Variants of an antibody Fv against a cyanobacterial GFA family protein

The target was a GFA family protein from Cyanophyceae: MKKTYRGSCHCGAVRYEVDLDLSQGTLKCNCSICTKTRAWLTTVQEDAFRLLSGYADLTEYQFNTKTIHHLFCKHCGVRSFGWGEDSESGRFYAIHISCLDDVLLDDLINAPIGYVDGRQDNWKISPIAIQHL

The starting Fv, numbered sequentially along each chain, was: VH: QITLKESGPTLVKPTQTLTLTCTFSGFSLSDKHVNVSWIRQPPGKALEWLALIRWNDIKTNNPSLKSRLTVTKDTSKNQVVLTMTNMDPVDTATYYCARGMDYDYFAYWGQGTLVTVSS VL: DIQMTQSPSSLSTSVGDRVTITCRASQGISYLLAWYQQKPGKAPKLLIYEASKLQSGVASRFSGSGSGTDFTFTISSLQPEDVATYFCQQNAKYPWTFGQGTKLEIK

Backbone model:
């Protein structure tokens, strides 16, 4: 069931609301930035995401094709969300699951996790090894 | 009813330090997500954002004024205090305190206080 | 710093007319823009936030649109009480900055 969640960085300067259904799936990815940050995320379309405060407290990092905006809180360093644009569906937001503040533990435990091979830019194929993710 | 009110001197001499207080009623500074900014408006000119203090004590100053500004809060008195050092005639302006609801837009403003800097 | 440029700087028009004011940001600010009304001797009043969302208690004749760098504020049918200065403000990047304002008068 789709719910409205509140998300934030650790220090609370960056805060947002997002409409998502954790039972519809989450991702873990082996790409270089996701490996370094141990990313666990889901994506939503633009109309499901509302930044409440702290956009100016974010610092942005882009690499590779520079299509993904990786956003970190300037004060605490936490990457609580990011965004990108897809040529077919438009803007999407990447929501870091560990930064949702009001999620029930059972919803986290029962959320399906898909593993994607982002190291080879291969978002439809599972990586060979997932135990470390 | 949420109200904000600025108080402090209306006349300051060059080089002196300005101290302004914003007093709040209708809410507590200890309430979660209450963020307060100071904003000034020179006569006939655009508004200039000065500083922000967030409920969790994270502070951000306008870089053009960075070392001149100090913002503190006193939750027990429900007050936010702006201190601005080394005042100059160009700092003559109406000074406002302002806050948002649960967002970074200024839904509530004080009435403003004109501070004149002159010999 | 992100500069906010408004057009026109002043406007004189008749009761019932449609009013349009534009605001251009020197860099992309997404939808992170507000519109304020300020009457002489008064503090600003928030009208529009997130570029297009109407603040509670604000008349429905006020609206906003745009994203990125180009934003538009509209009064669908000007009323006598709308005589004021209007200005935009971005909160995407520190320092948060305001436009220089548009004075609106009734001729």
């Amino acid at each position: 069931m789709k719910k409205t969640y509140r998300g934030s960085c650790h220090c609370g300067a960056v805060r947002y609301e997002v409409d998502l259904d954790l039972s519809q799936g989450t991702l873990k990815c082996n790409c270089s930035i996701c490996t370094k940050t141990r990313a666990w995320l889901t994506t939503v379309q633009e109309d499901a995401f509302r930044l409440l405060s702290g956009y100016a407290d974010l610092t942005e990092y882009q690499f590779n094709t520079k299509t993904i905006h990786h956003l970190f809180c300037k004060h605490c360093g936490v990457r609580s969300f990011g965004w990108g644009e897809d040529s077919e569906s438009g803007r999407f937001y990447a929501i870091h699951i560990s930064c949702l503040d009001d999620v029930l533990l059972d919803d986290l435990i029962n959320a399906p996790i898909g593993y994607v091979d982002g190291r080879q830019d291969n978002w439809k194929i599972s990586p060979i090894a997932i135990q470390h993710l | 009813q949420i109200t904000l009110k600025e108080s402090g001197p209306t006349l300051v001499k060059p080089t002196q330090t300005l101290t302004l207080t914003c007093t709040f009623s209708g809410f507590s500074l200890s309430d979660k997500h209450v963020n307060v900014s100071w904003i000034r408006q020179p006569p006939g000119k655009a508004l200039e954002w000065l500083a922000l203090i967030r409920w969790n004590d994270i502070k951000t100053n306008n870089p053009s004024l960075k070392s001149r500004l100090t913002v503190t809060k006193d939750t027990s008195k429900n007050q936010v205090v702006l201190t601005m050092t080394n005042m100059d005639p160009v700092d003559t302006a109406t000074y406002y305190c302002a806050r948002g609801m649960d967002y970074d837009y200024f839904a509530y403003w004080g009435q403003g206080t004109l501070v004149t800097v002159s010999s | 710093d992100i500069q906010m440029t408004q057009s026109p700087s002043s406007l004189s028009t008749s009761v019932g007319d449609r009013v349009t004011i534009t605001c251009r940001a020197s860099q992309g600010i997404s939808y992170l823009l507000a519109w304020y009304q300020q009457k002489p001797g008064k503090a600003p009043k928030l009208l529009i936030y997130e570029a297009s969302k109407l603040q509670s208690g604000v008349a429905s004749r006020f609206s906003g649109s745009g994203s990125g760098t180009d934003f538009t504020f509209t009064i669908s049918s000007l009323q006598p009480e709308d005589v004021a200065t209007y200005f935009c403000q971005q909160n995407a990047k520190y320092p948060w900055t305001f436009g220089q304002g548009t004075k609106l008068e009734i001729k």

All structures and effects described here came from prediction rather than measurement, and real binding may differ.

The first mutant, with the starting Fv as the reference, carried heavy D104I in CDR-H3. The aspartate had paired backbones with target L52, rested against S53 and hydrogen-bonded to the G54 backbone. The replacement was a large loss for predicted binding. No reliable complex emerged, perhaps because an isoleucine side chain cannot hydrogen-bond.

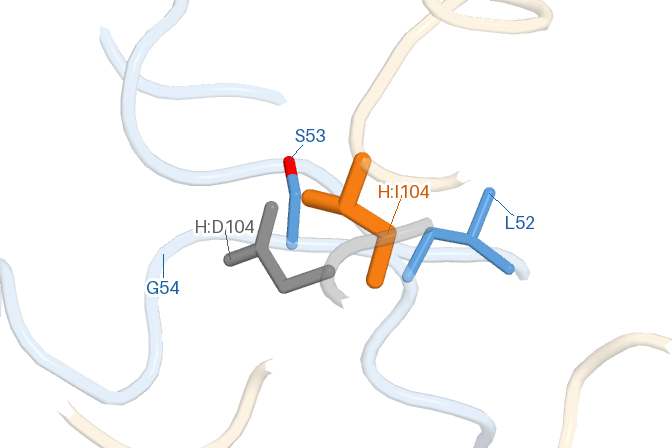
Heavy D104I beside target L52, S53 and G54, with the old side chain gray, the new one orange and target residues blue. Dashes in these pictures mark polar contacts in a single prediction; the description keeps to bonds found in a majority of the models.

Heavy R54G/Y103Q replaced a CDR-H2 arginine that touched target A13 and salt-bridged D57, and a CDR-H3 tyrosine that lay against target L52. Carrying both, the binder was predicted to be severely impaired relative to the reference. It could not be placed with confidence, and either replacement could have been responsible.

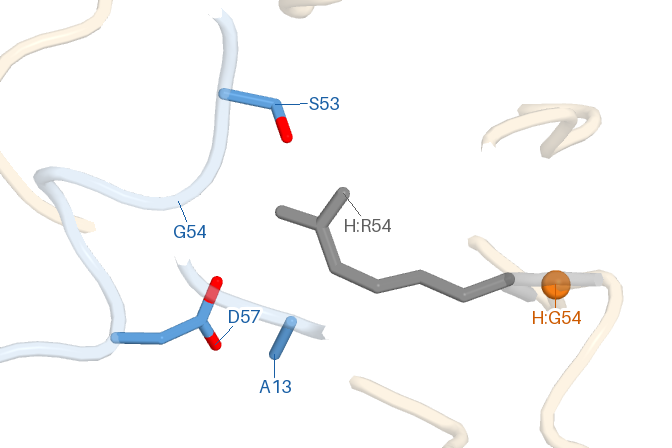
Heavy R54G, laid onto the reference pose, with target A13, S53, G54 and D57.

Light S30E changed a CDR-L1 serine that only grazed target R91. Calculations indicated that it favored complex formation. The glutamate lay against target Y55 and salt-bridged R91, probably because it had the reach and charge that serine lacked. This mutant became the reference.

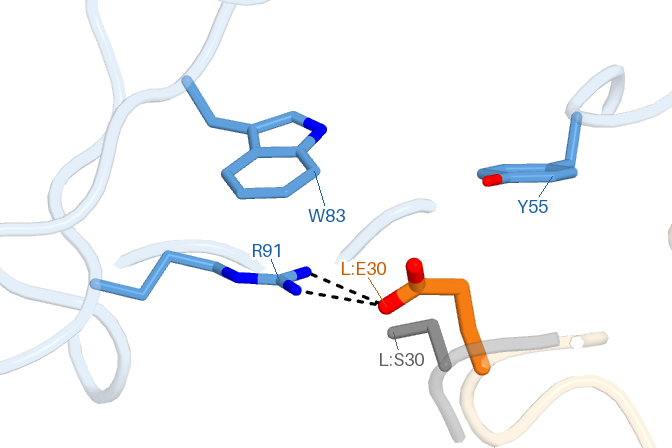
Light S30E with target Y55, W83 and R91.

Heavy D102F replaced the CDR-H3 aspartate that salt-bridged target R15. It greatly weakened predicted binding. No dependable pose was found, suggesting that a bulky, uncharged ring was a poor neighbor for that arginine.

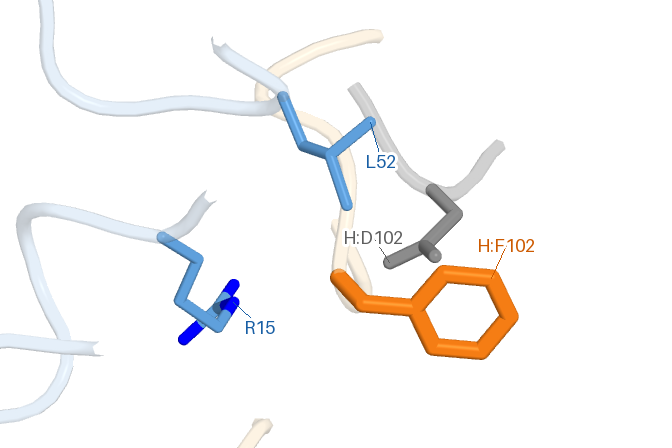
Heavy D102F with target R15 and L52.

Heavy D104T put threonine where aspartate contacted target S53 and the G54 backbone. Upon this replacement, the modelled complex formed far less readily. Its geometry was uncertain. Polarity alone apparently did not substitute for the aspartate's shape and charge.

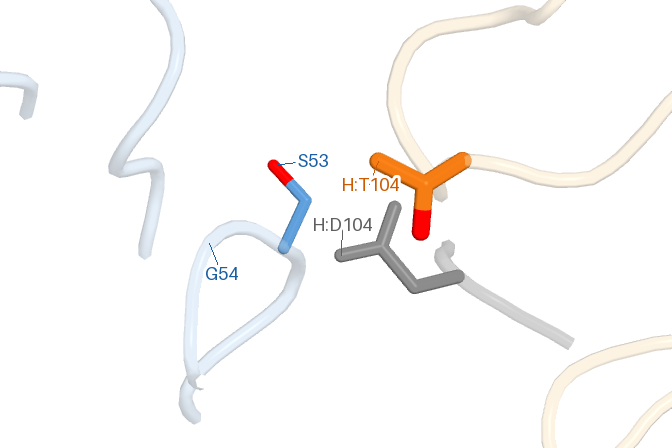
Heavy D104T with target S53 and G54.

Heavy N56D altered a CDR-H2 asparagine that hydrogen-bonded to the backbone of target C11. For predicted binding, it was very harmful. The Fv had no convincing placement. Aspartate is similar in size but adds a charge and cannot donate a side-chain hydrogen bond, either of which may have mattered.

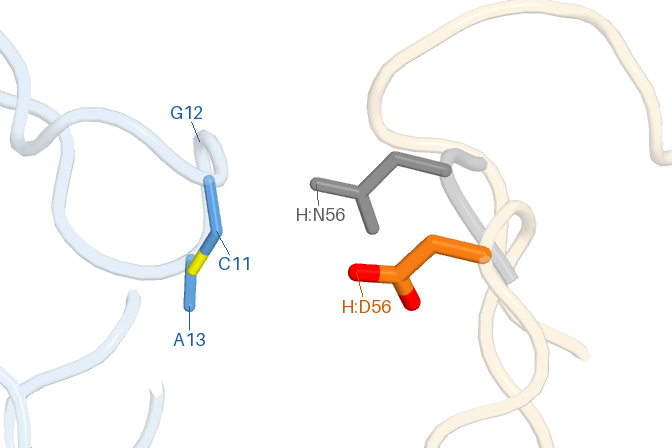
Heavy N56D with target C11, G12 and A13.

Light N91H/Y94H changed CDR-L3, where the asparagine had brushed target Y55 and A56, and the tyrosine had covered target A56 and D57 and hydrogen-bonded to D57. The pair was roughly neutral for computed binding and was not kept. Light H91 remained a marginal contact, and H94 touched only target A56. Heavy D102 lost its salt bridge to target R15, while heavy Y103 gained packing with target L52 and heavy D104 a hydrogen bond to target S53. These shifts may have offset one another.

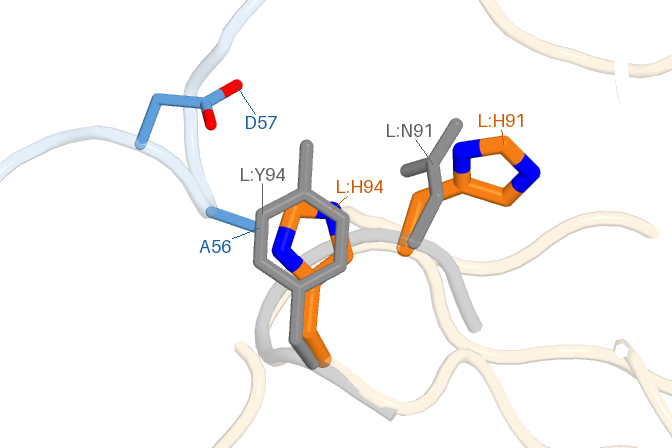
Light N91H/Y94H with target A56 and D57.

Heavy G100N/light L32V combined a CDR-H3 position without lasting target contact and a CDR-L1 position resting on target Y55. With both, the binder was improved in predicted binding and became the reference. Heavy N100 still made no persistent contact, and light V32 stayed against target Y55. Heavy Y103 gained packing and a backbone hydrogen bond with target L52, and light E30 exchanged its packing against target Y55 for a hydrogen bond. The loops may have settled better, but neither replacement could be credited alone.

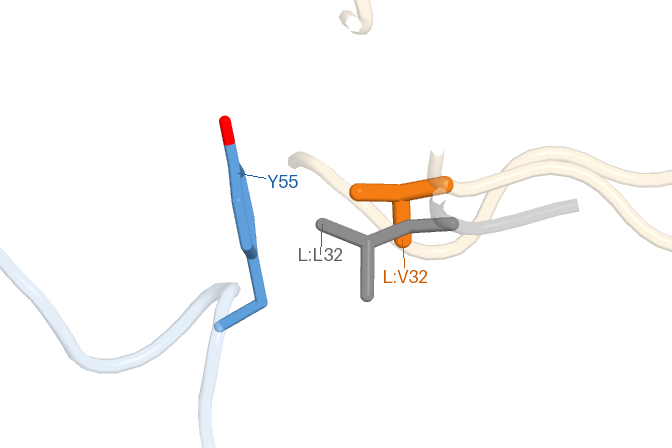
Light L32V with target Y55.

Heavy D102R reversed the charge of a residue that salt-bridged target R15 and touched L52. Calculations indicated that it strongly disfavored complex formation. The arginine salt-bridged target E17 and lay against L52 and R50, close to the positive charge of R50, while heavy Y103 lost its packing with target L52. Repulsion probably contributed, though the phenylalanine result suggested that bulk or loss of the acid also mattered.

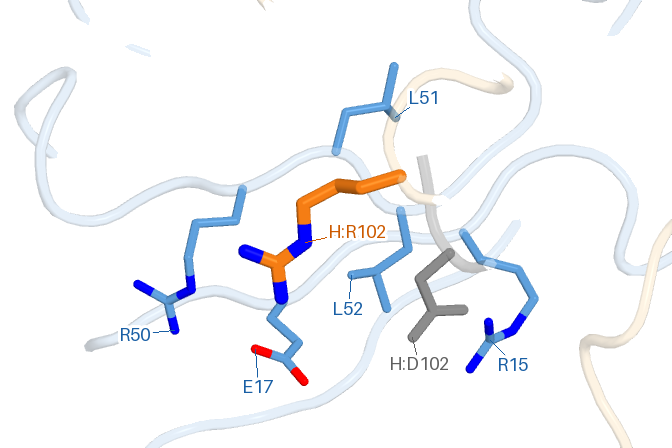
Heavy D102R with target R15, E17, R50, L51 and L52.

Heavy N56Y put a ring in place of the amide bonded to the target C11 backbone. It weakened predicted binding. The tyrosine merely leaned on C11, heavy W55 lost contact with target G12, and heavy Y103 lost its backbone bond to target L52. Packing seemed an inadequate substitute for the asparagine's hydrogen bond.

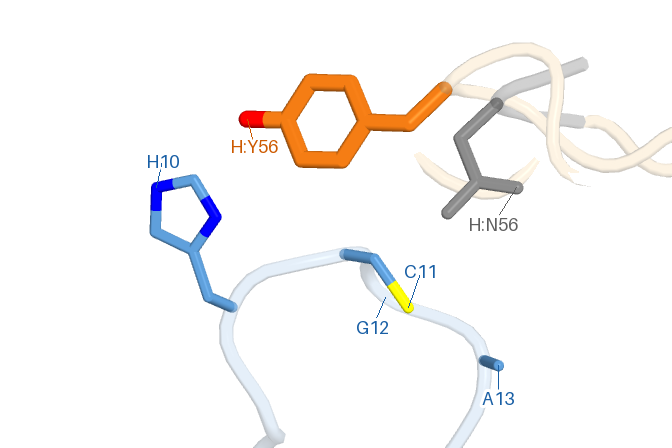
Heavy N56Y with target H10, C11, G12 and A13.

Light K93D/Y94Q replaced a lysine that skimmed target A56 and the tyrosine that engaged both A56 and D57. With these replacements, the complex was expected to form far less readily. Light D93 gained a salt bridge to target K74, but light Q94 scarcely reached target A56. Losing the tyrosine's contacts plausibly outweighed the new ion pair, although the two were not tested separately.

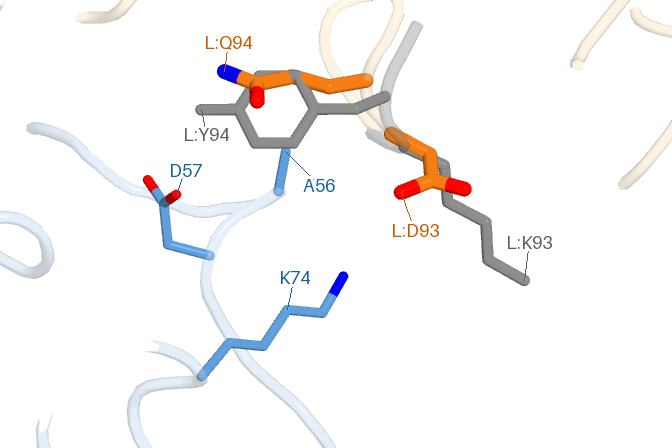
Light K93D/Y94Q with target A56, D57 and K74.

Light Y94M changed only that tyrosine over target A56 and D57. It was harmful to modelled binding. Methionine kept the A56 contact but neither packed against nor bonded to D57, and heavy W55 came away from target G12. A flexible, nonpolar chain apparently did only part of the tyrosine's job.

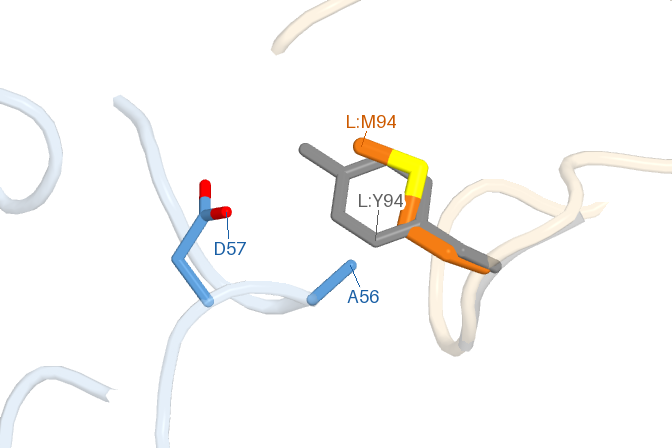
Light Y94M with target A56 and D57.

Heavy I58K/Y103L replaced a CDR-H2 isoleucine nestled against target C11 and H75, and the tyrosine that packed and paired backbones with target L52. The combination was a large loss for predicted binding. No trustworthy pose remained to show whether the added charge, the missing ring or both were to blame.

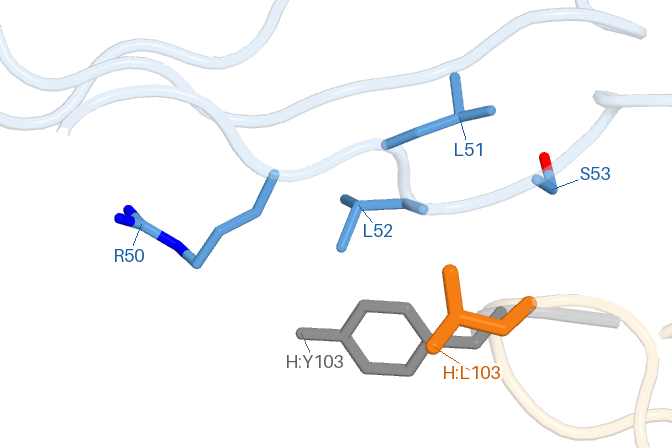
Heavy Y103L with target R50, L51, L52 and S53.

Heavy M101G removed a CDR-H3 side chain that had no consistent target contact. Carrying it, the binder was predicted to bind better than the reference, which it then replaced. The glycine made no lasting contact either. The backbone bond to target L52 passed from heavy Y103 to heavy D104, whose charge no longer sat close to target D57, and heavy D102 lost its salt bridge to target R15. Glycine may have let the loop relax into a better fit.

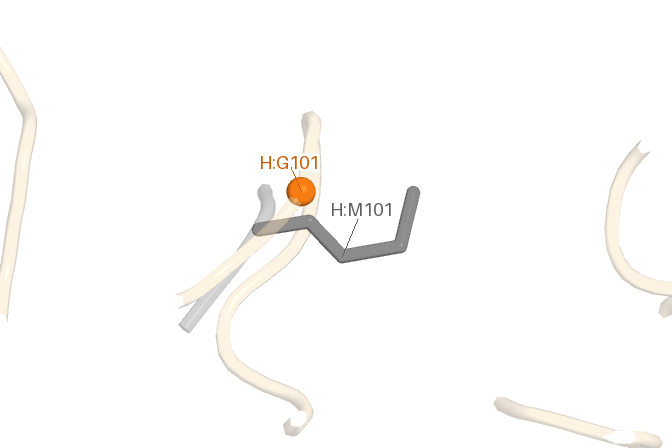
Heavy M101G, with no target residue near enough to be drawn.

Heavy Y103R/light Y31F changed tyrosines that rested on target L51 and L52, and on target Y55, respectively. Calculations indicated that the pair disfavored complex formation. Heavy R103 still touched target L52 but approached the like charge of R50. Light F31 made no regular contact, and light E30 lost its hydrogen bond to target Y55. Either replacement could have caused the decline.

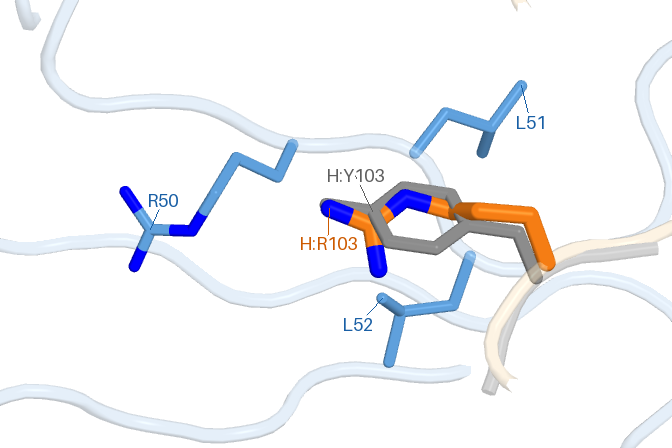
Heavy Y103R with target R50, L51 and L52.

Heavy N56F exchanged the asparagine bonded to the target C11 backbone for phenylalanine. It sharply weakened predicted binding. Like tyrosine, the ring touched C11 without a hydrogen bond. Heavy D104 also ceded its backbone bond with target L52 to heavy Y103 and again approached target D57. The result suggested once more that this site needed the amide.

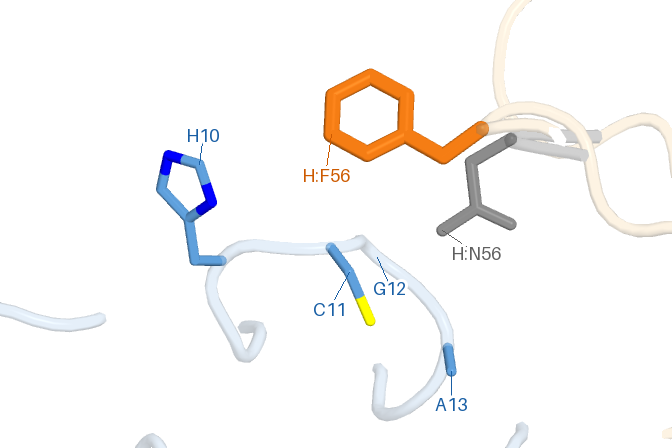
Heavy N56F with target H10, C11, G12 and A13.

Heavy R54W replaced the arginine that contacted target A13 and salt-bridged D57. The modelled complex then formed less readily. Tryptophan kept the A13 contact without the salt bridge, and heavy D104 lost its bond to target G54. New hydrogen bonds from heavy H33 to target G12 and from heavy D102 to target R15 apparently did not compensate.

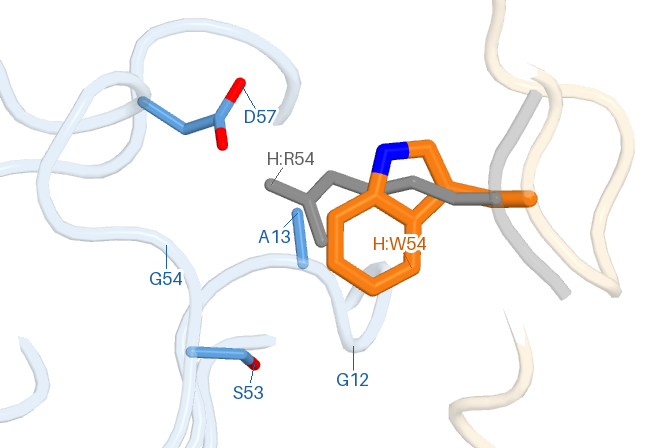
Heavy R54W with target G12, A13, S53, G54 and D57.

The best design carried heavy G100N/M101G and light S30E/L32V. It had a confidently modelled interface and was predicted to bind far better than the starting Fv. Its sequence was: VH: QITLKESGPTLVKPTQTLTLTCTFSGFSLSDKHVNVSWIRQPPGKALEWLALIRWNDIKTNNPSLKSRLTVTKDTSKNQVVLTMTNMDPVDTATYYCARNGDYDYFAYWGQGTLVTVSS VL: DIQMTQSPSSLSTSVGDRVTITCRASQGIEYVLAWYQQKPGKAPKLLIYEASKLQSGVASRFSGSGSGTDFTFTISSLQPEDVATYFCQQNAKYPWTFGQGTKLEIK

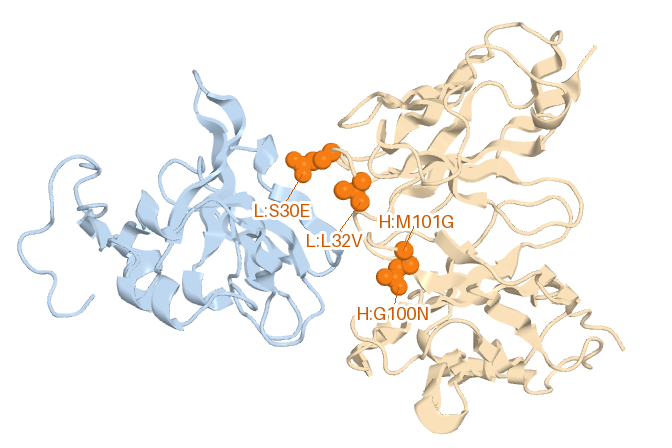
The whole final complex, with the target pale blue, the binder pale orange and side chains that differ from the start as orange spheres.

Overall, the predictions favored short polar residues against the target's backbone: aspartate at heavy 104 along target L52 to G54, and asparagine at heavy 56 on target C11. They also favored complementary charges, with arginine at heavy 54 facing target D57 and glutamate at light 30 facing target R91. Heavy 102 did best as aspartate, although its salt bridge to target R15 appeared dispensable.

Packing came from heavy H33 on target R15, heavy W55 on G12, heavy I58 on C11 and H75, heavy Y103 on L51 and L52, and light Y31, V32 and A92 around target Y55, though none of these positions was varied alone. Light 94, over target A56 and D57, seemed to prefer an aromatic ring, with tyrosine retained and histidine tolerated in a double mutant. Glycine was favored at heavy 101, probably through loop shape. The predictions argued against isoleucine or threonine at heavy 104, bulky residues at heavy 102, rings or an acid at heavy 56, removing the charge at heavy 54 and, less certainly, placing positive charge near target R50.